# Editing a minibinder against ribonuclease P protein

The target is the ribonuclease P protein component from Alistipes.

Target sequence: MSQIEPATLPKSERLHSLAAVRRLFTDGDSGFVYPFRYNVFIESSTSPSVEVLFSVPKRNHKRANKRNLLRRRTKEAYRLNKSTLSAAAQAKGVSVDISFVYSTKEVLPYKTIANAVSKILAEIALRA

Starting binder: MSEEKLEELRDKGEEIYDLYYIDGNFEEAKEKAIELVKSLNLTPEEIFELIEDYVKREYGKDFSDLDDEQLEDVIAFGGGVMGMALDYLKENQ

Predicted structure:
């Protein structure tokens, strides 16, 4: 049986998301690894976790099927490469919030997206 | 912030968005974002006010009521366009 976890952020988490998004942009750190611009906020937590938001800008990719494709590629890359960061977050007692913004007009292949996501996660793990 | 300052930020924010995401002129977009911060003496809080204004203008909603696709668009505006401005402020404080 094959399961693919949904990309959605539960609504209850988004009630705290307003404050989290504000902190992510105003107090967090940012970076760029082509094709992603990313933001990250790290804080001490008694329940360490890693939470992510994926964004494919509508103005740059007007066709929903292409946005869904890029979203799925990024999400799969994250799922396959998140273990090092998850372990670091647990070891250090921190929660990590990350946003990934796909910042090119090109529909990039999975391998290119995955390499970028892996690099971003490694950079964040070093900072945690 | 004043309505006059906010109106100017709306126009400049849209210009920077287009340079970055539509035109692919990444260096020019960065330069303009930094110039905007310096010329208007923007604070991180004012940059977030612009993001909230974007939500109201584009969707007529409070931030908490956005659906997933709308949230993605707002994150692109805030993280992509305003993120360069926020980076400059953090690096030069």
């Amino acid at each position: 049986m094959s399961q693919i976890e949904p990309a959605t952020l539960p609504k209850s988490e988004r009630l705290h998301s307003l404050a989290a998004v504000r902190r992510l942009f105003t107090d967090g750190d940012s970076g760029f690894v082509y094709p992603f611009r990313y933001n990250v906020f790290i804080e001490s937590s008694t329940s360490p976790s890693v939470e992510v938001l994926f964004s494919v800008p509508k103005r740059n990719h007007k066709r929903a099927n292409k946005r869904n494709l890029l979203r799925r590629r990024t999400k799969e890359a994250y799922r396959l490469n998140k273990s090092t960061l998850s372990a670091a977050a647990q070891a250090k007692g921190v929660s990590v919030d990350i946003s990934f913004v796909y910042s090119t007009k090109e529909v990039l292949p999975y391998k290119t997206i995955a390499n970028a996501v892996s690099k971003i996660l490694a950079e964040i793990a070093l900072r945690a | 912030m004043s309505e006059e300052k906010l109106e100017e930020l709306r126009d400049k924010g849209e210009e920077i968005y287009d340079l970055y995401y539509i035109d692919g002129n990444f260096e020019e977009a960065k330069e303009k974002a930094i110039e905007l911060v310096k010329s208007l003496n923007l604070t991180p809080e004012e940059i977030f006010e612009l993001i909230e204004d974007y939500v109201k203008r584009e969707y007529g909603k409070d931030f908490s009521d956005l659906d997933d696709e709308q949230l993605e668009d707002v994150i692109a505006f805030g993280g992509g366009v305003m993120g360069m401005a926020l980076d400059y402020l953090k690096e030069n404080q």

All structures, and all judgments of whether an edit helps or hurts binding, are computed rather than measured.

## 1. G80Q/D87Q

From what the model says, G80Q/D87Q likely diminishes binding. The variant has no reliable pose, so its contacts cannot be read. In the starting binder, helix 4's Asp87 forms a salt bridge with target Arg37 and hydrogen-bonds to target Ser30. Glutamine removes that charge and may be too bulky at nearby position 80. The starting design remains the baseline.

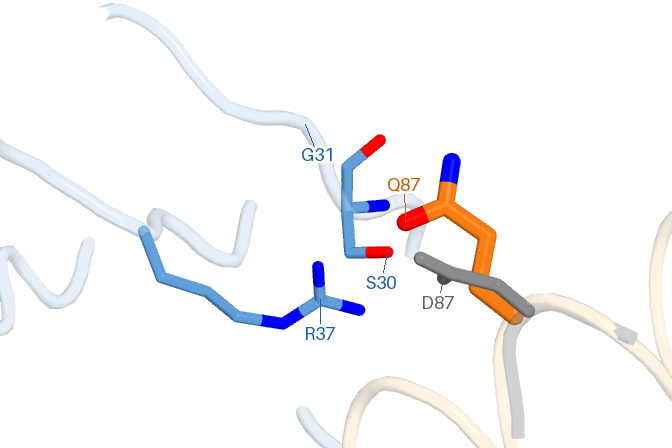
D87Q laid onto the starting pose near target Ser30 and Arg37, with the old side chain gray, the new one orange and target residues blue. The close-ups each come from a single predicted structure, whose polar contacts are dashed; the discussion ignores those that don't recur across predictions.

## 2. G24E/M84Y

Should the binder carry G24E/M84Y, its predicted affinity rises sharply. Loop residue Gly24 had no steady contact, whereas Glu24 hydrogen-bonds to target Thr104 and the Lys105 backbone. On helix 4, Tyr84 rests against target Arg37, which methionine only grazed. Either edit could drive the gain, and both enter the baseline.

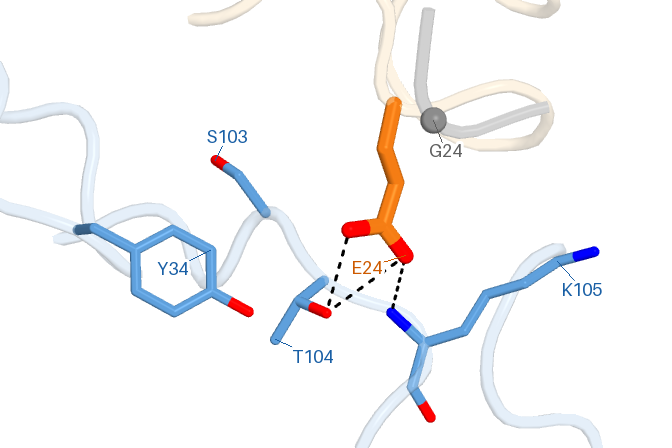
G24E beside target Ser103, Thr104 and Lys105.

## 3. F26L/F48Y

With F26L/F48Y, modelled binding worsens greatly. On helix 2, Phe26 lay against target Phe32, Tyr34 and Ser103, but the smaller leucine reaches only Phe32. On helix 3, Tyr48 gains a hydrogen bond to target Thr26 but leaves Phe25. Lost aromatic packing probably outweighs the new bond, and the baseline stands.

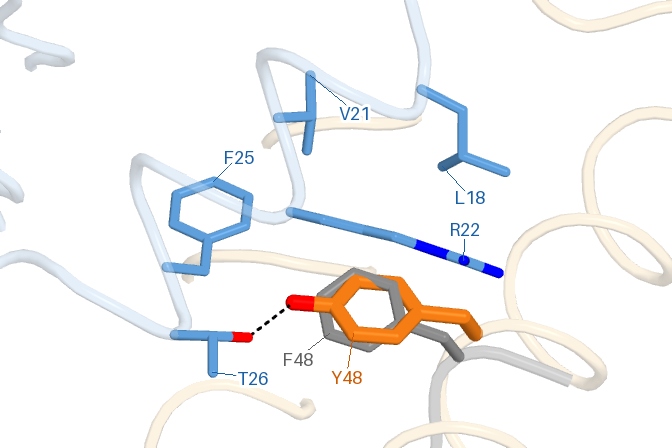
F48Y near target Arg22, Phe25 and Thr26.

## 4. F48L/K90V

Once F48L/K90V is made, the binder is expected to grip more loosely than the baseline. Like tyrosine, Leu48 keeps target Arg22 but loses Phe25. On helix 4, Val90 cannot reproduce lysine's hydrogen bond to the target's Gly28 backbone or its salt bridge with Asp29. Neither edit is kept.

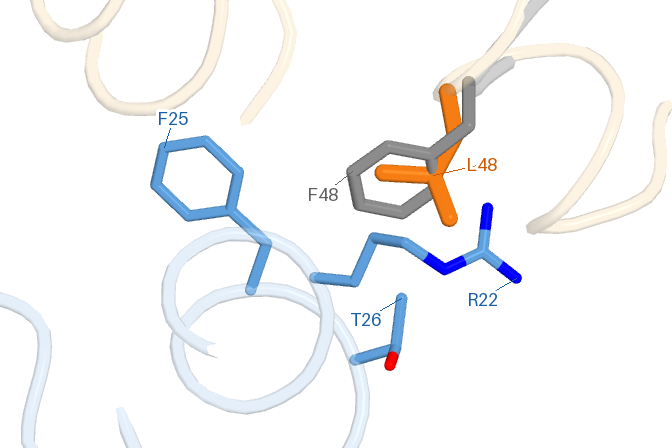
F48L near target Arg22, Phe25 and Thr26.

## 5. E52I/E72D

The model suggests that E52I/E72D weakens binding. Ile52, on helix 3, gives up a salt bridge with target Arg22. On helix 4, Asp72 still pairs with target Arg71 and adds Arg14, but loses glutamate's packing on Phe54 and hydrogen bond to the Val56 backbone. Reach may matter here as well as charge. The baseline is unchanged.

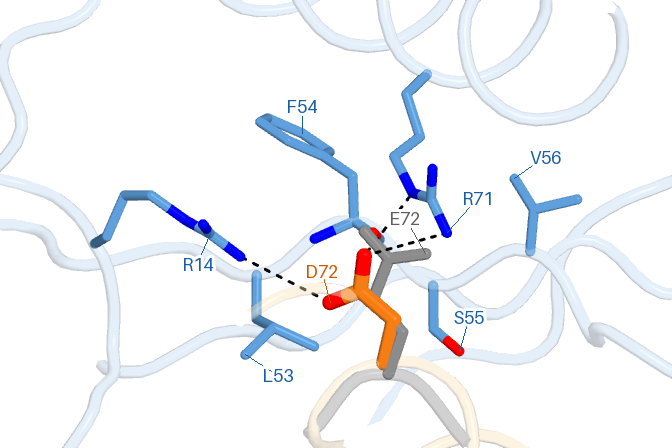
E72D among target Arg14, Phe54, Ser55, Val56 and Arg71.

## 6. E24Q/L66I

If the binder carries E24Q/L66I, its computed affinity falls. Neutral Gln24 hydrogen-bonds to the target's Ser103 backbone in place of Thr104 and Lys105. In another binder loop, Ile66 loses the backbone hydrogen bond that leucine made to target His16, perhaps because branching near the backbone shifts the loop. Both edits are dropped.

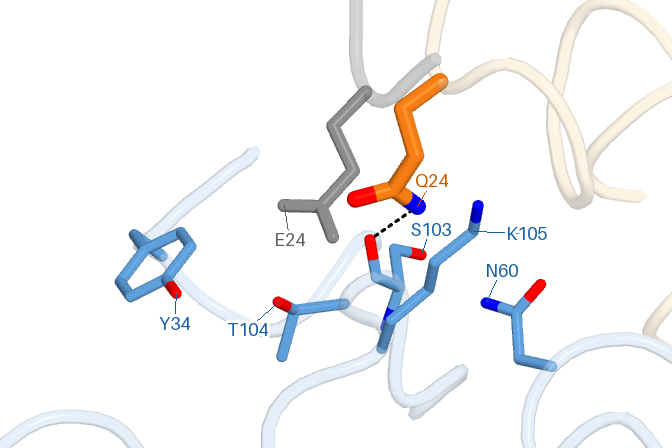
E24Q near target Ser103, Thr104 and Lys105.

## 7. E69R/I75V

For E69R/I75V, the prediction is weaker binding. On helix 4, Glu69 paired with target Arg67 and Arg71, whereas Arg69 puts a positive charge beside Arg71. Val75, shorter than isoleucine, keeps target Phe25 and Leu53 but loses Val21 and Ser55. Repulsion and looser packing may both contribute, and the baseline stays.

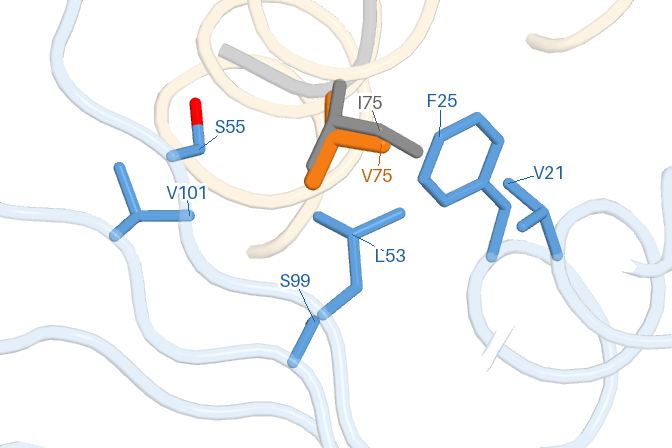
I75V near target Val21, Phe25, Leu53 and Ser55.

## 8. Y17M/L86F

With Y17M/L86F in place, the binder is predicted to grip more tightly. On helix 1, Met17 lies against target Arg59 as tyrosine did, and neighboring Asp18 gains a salt bridge to that arginine. On helix 4, Phe86 extends leucine's contact with target Phe25 to Thr26. The broader ring plausibly helps, though its effect is not isolated. This becomes the baseline.

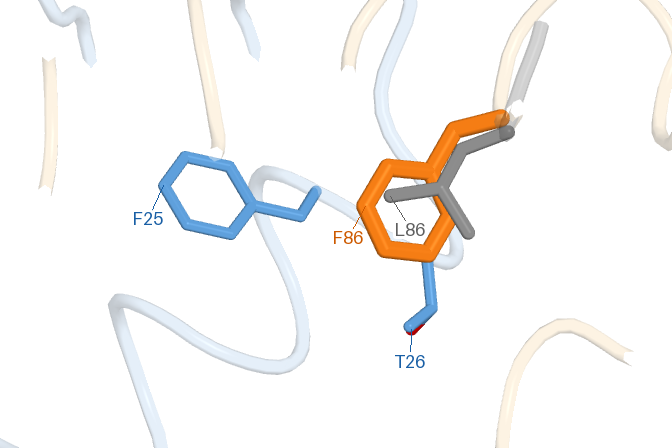
L86F against target Phe25 and Thr26.

## 9. Y21F/G80A

According to the model, Y21F/G80A likely enhances binding. On helix 1, Phe21 keeps tyrosine's packing on target Pro57, Arg59, Asn60 and Val101, while losing Ser103 and a backbone hydrogen bond to Asn60. Ala80 trades glycine's backbone hydrogen bond to target Arg37 for packing on Arg37 and Val101. A methyl group may fill a space too small for glutamine, and alanine also favors helices. Both edits join the baseline.

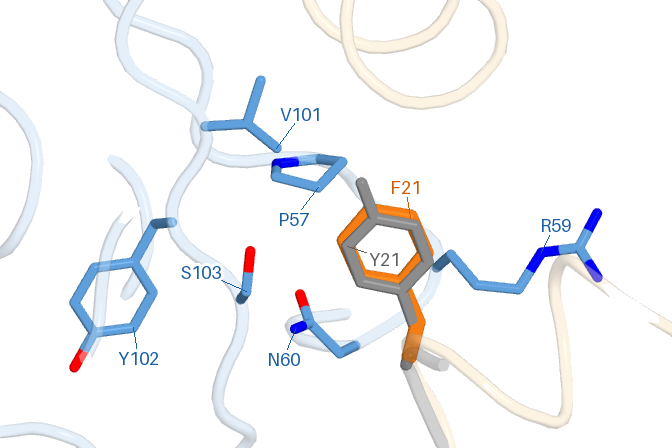
Y21F near target Pro57, Arg59, Asn60 and Val101.

## 10. E72W/F86W

Should the binder take on E72W/F86W, its predicted affinity falls steeply. Trp72 still touches target Ser55 and Arg71, but forfeits the Arg71 salt bridge and, like aspartate, the Val56 backbone bond. Trp86 meets the same target residues as phenylalanine, so the clearer loss is at position 72. The baseline holds.

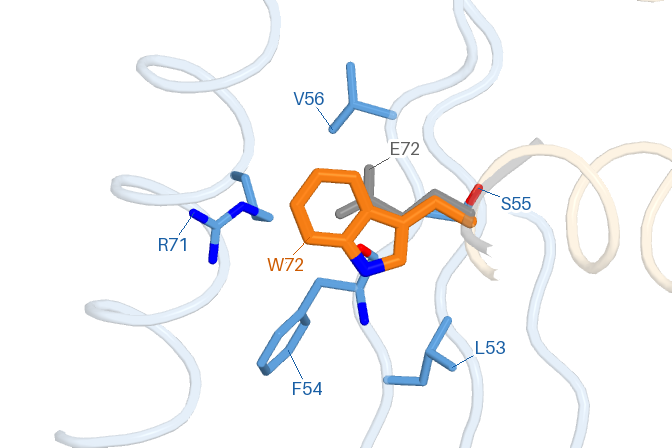
E72W beside target Phe54, Ser55, Val56 and Arg71.

## 11. D18L/I75L

In the case of D18L/I75L, computed binding worsens. Leu18 cannot form aspartate's salt bridge with target Arg59 and only brushes it. Leu75 gains target Leu53 and Ser99 but, like valine, loses Val21, so side-chain shape may matter as much as hydrophobicity. Neither edit carries forward.

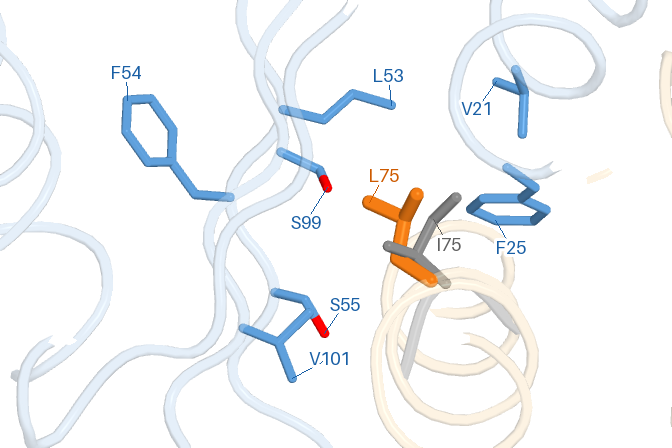
I75L among target Val21, Phe25, Leu53 and Ser99.

## 12. I51S/G83Y

Once I51S/G83Y is introduced, the modelled grip loosens. On helix 3, small, polar Ser51 loses isoleucine's contact with target Phe25. On helix 4, Tyr83 lies against target Phe25, Asp29 and Ser30, but glycine's backbone hydrogen bond to Arg37 disappears. The added ring apparently does not repay these losses, and the baseline remains.

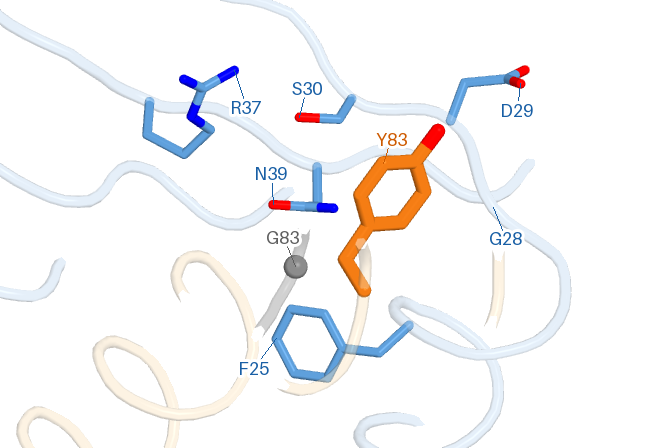
G83Y near target Phe25, Asp29, Ser30 and Arg37.

## 13. Y20N/F63M

By the model's account, Y20N/F63M greatly diminishes binding. On helix 1, Tyr20 packed against and hydrogen-bonded to target Ser103, which the shorter asparagine hardly reaches. Loop residue Met63 keeps target Leu18 but loses phenylalanine's contact with Val21. Either ring could be important, and the baseline keeps both.

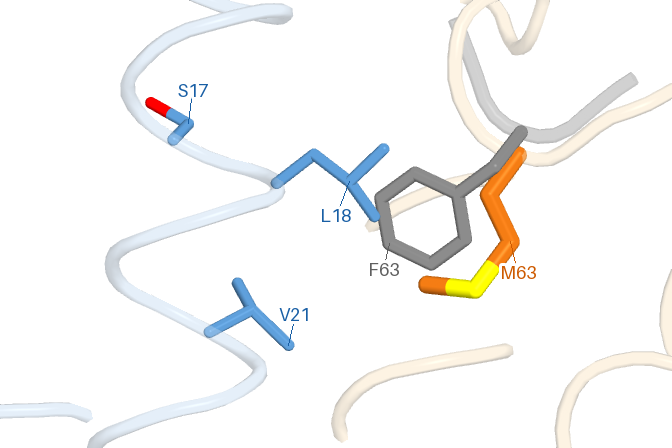
F63M near target Leu18 and Val21.

## 14. M17Q/D18E

If the binder carries M17Q/D18E, its affinity is expected to hold about steady. Gln17 still lies along target Arg59 and adds a hydrogen bond, while Glu18 preserves the salt bridge. This site seems tolerant when packing and charge survive. With no clear gain, the baseline keeps Met17 and Asp18.

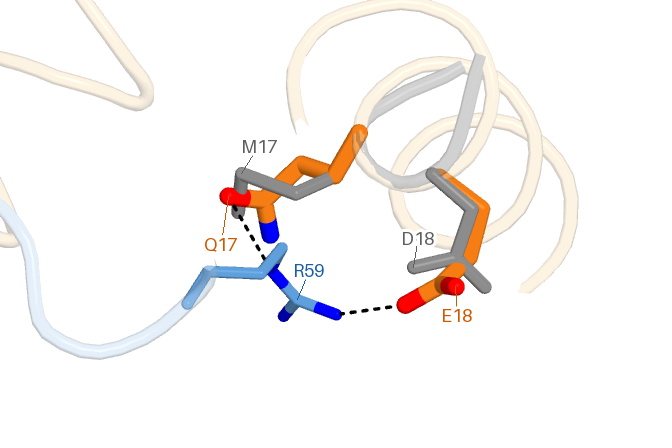
M17Q and D18E beside target Arg59.

## 15. E24V/I75R

For E24V/I75R, predicted binding is far worse. Val24 touches target Lys105 but cannot make glutamate's hydrogen bonds. Arg75 hydrogen-bonds to target Ser55 and the Phe54 backbone, yet abandons Val21 and Phe25. Placing a charge beside that hydrophobic patch is probably costly. The baseline is retained.

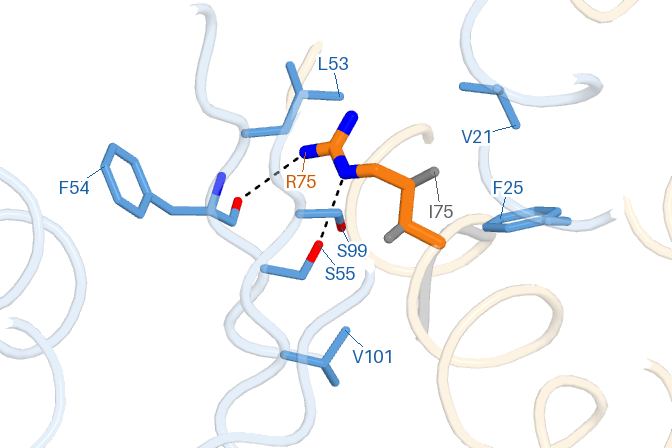
I75R among target Val21, Phe25, Phe54 and Ser55.

## 16. E24D/I51E

Once E24D/I51E is made, the binder is predicted to grip far more loosely. The shorter Asp24 keeps target Thr104 but misses the Lys105 backbone bond, as glutamine and valine did. Glu51 gains a salt bridge with target Arg22 but, like serine, loses Phe25, apparently a poor exchange. Neither edit is adopted.

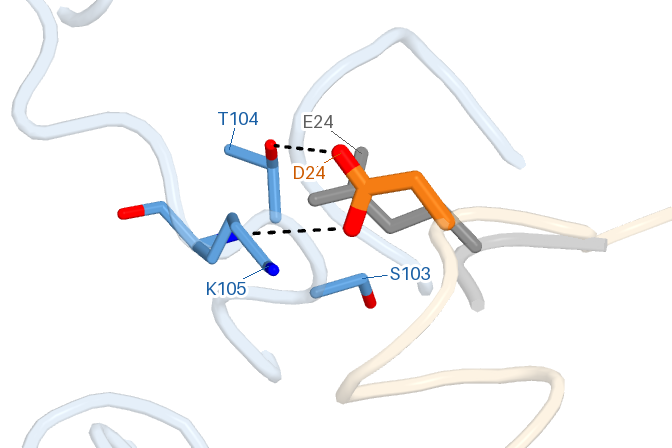
E24D near target Thr104 and Lys105.

## What this target wants from a binder

The best design is variant 9, which carries Y17M/Y21F/G24E/G80A/M84Y/L86F. It has a confidently modelled interface and is predicted to bind far better than the starting design.

Final binder: MSEEKLEELRDKGEEIMDLYFIDENFEEAKEKAIELVKSLNLTPEEIFELIEDYVKREYGKDFSDLDDEQLEDVIAFGGAVMGYAFDYLKENQ

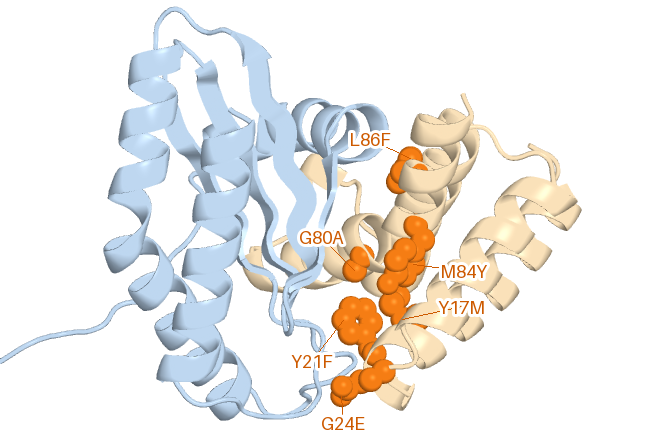
The final complex, with the target pale blue, the binder pale orange and side chains that differ from the start as orange spheres.

Because edits came in pairs, preferences at single positions are inferences. The predictions favor hydrophobic cover for the target's Leu18, Val21 and Phe25, supplied by binder Phe48, Ile51, Phe63, Ile75 and Phe86. They also favor rings at binder positions 20, 21 and 26, against the target surface that includes Phe32, Pro57, Val101 and Ser103.

Around this packing, the predictions favor acids facing the target's arginines: aspartate or glutamate at binder position 18 for Arg59, Glu69 and Glu72 for Arg71, and Asp87 for Arg37. Glutamate suits binder positions 24 and 72, where it also reaches the target's backbone. Near target Arg37, the favored binder has alanine at 80, glycine at 83 and tyrosine at 84, with Lys90 bonding to target backbone farther along. Binder position 17 accepts methionine or glutamine.

The predictions disfavor shortening those glutamates, shrinking those rings, placing positive charge beside target Arg71, and trading packing on target Val21 or Phe25 for a new hydrogen bond or salt bridge.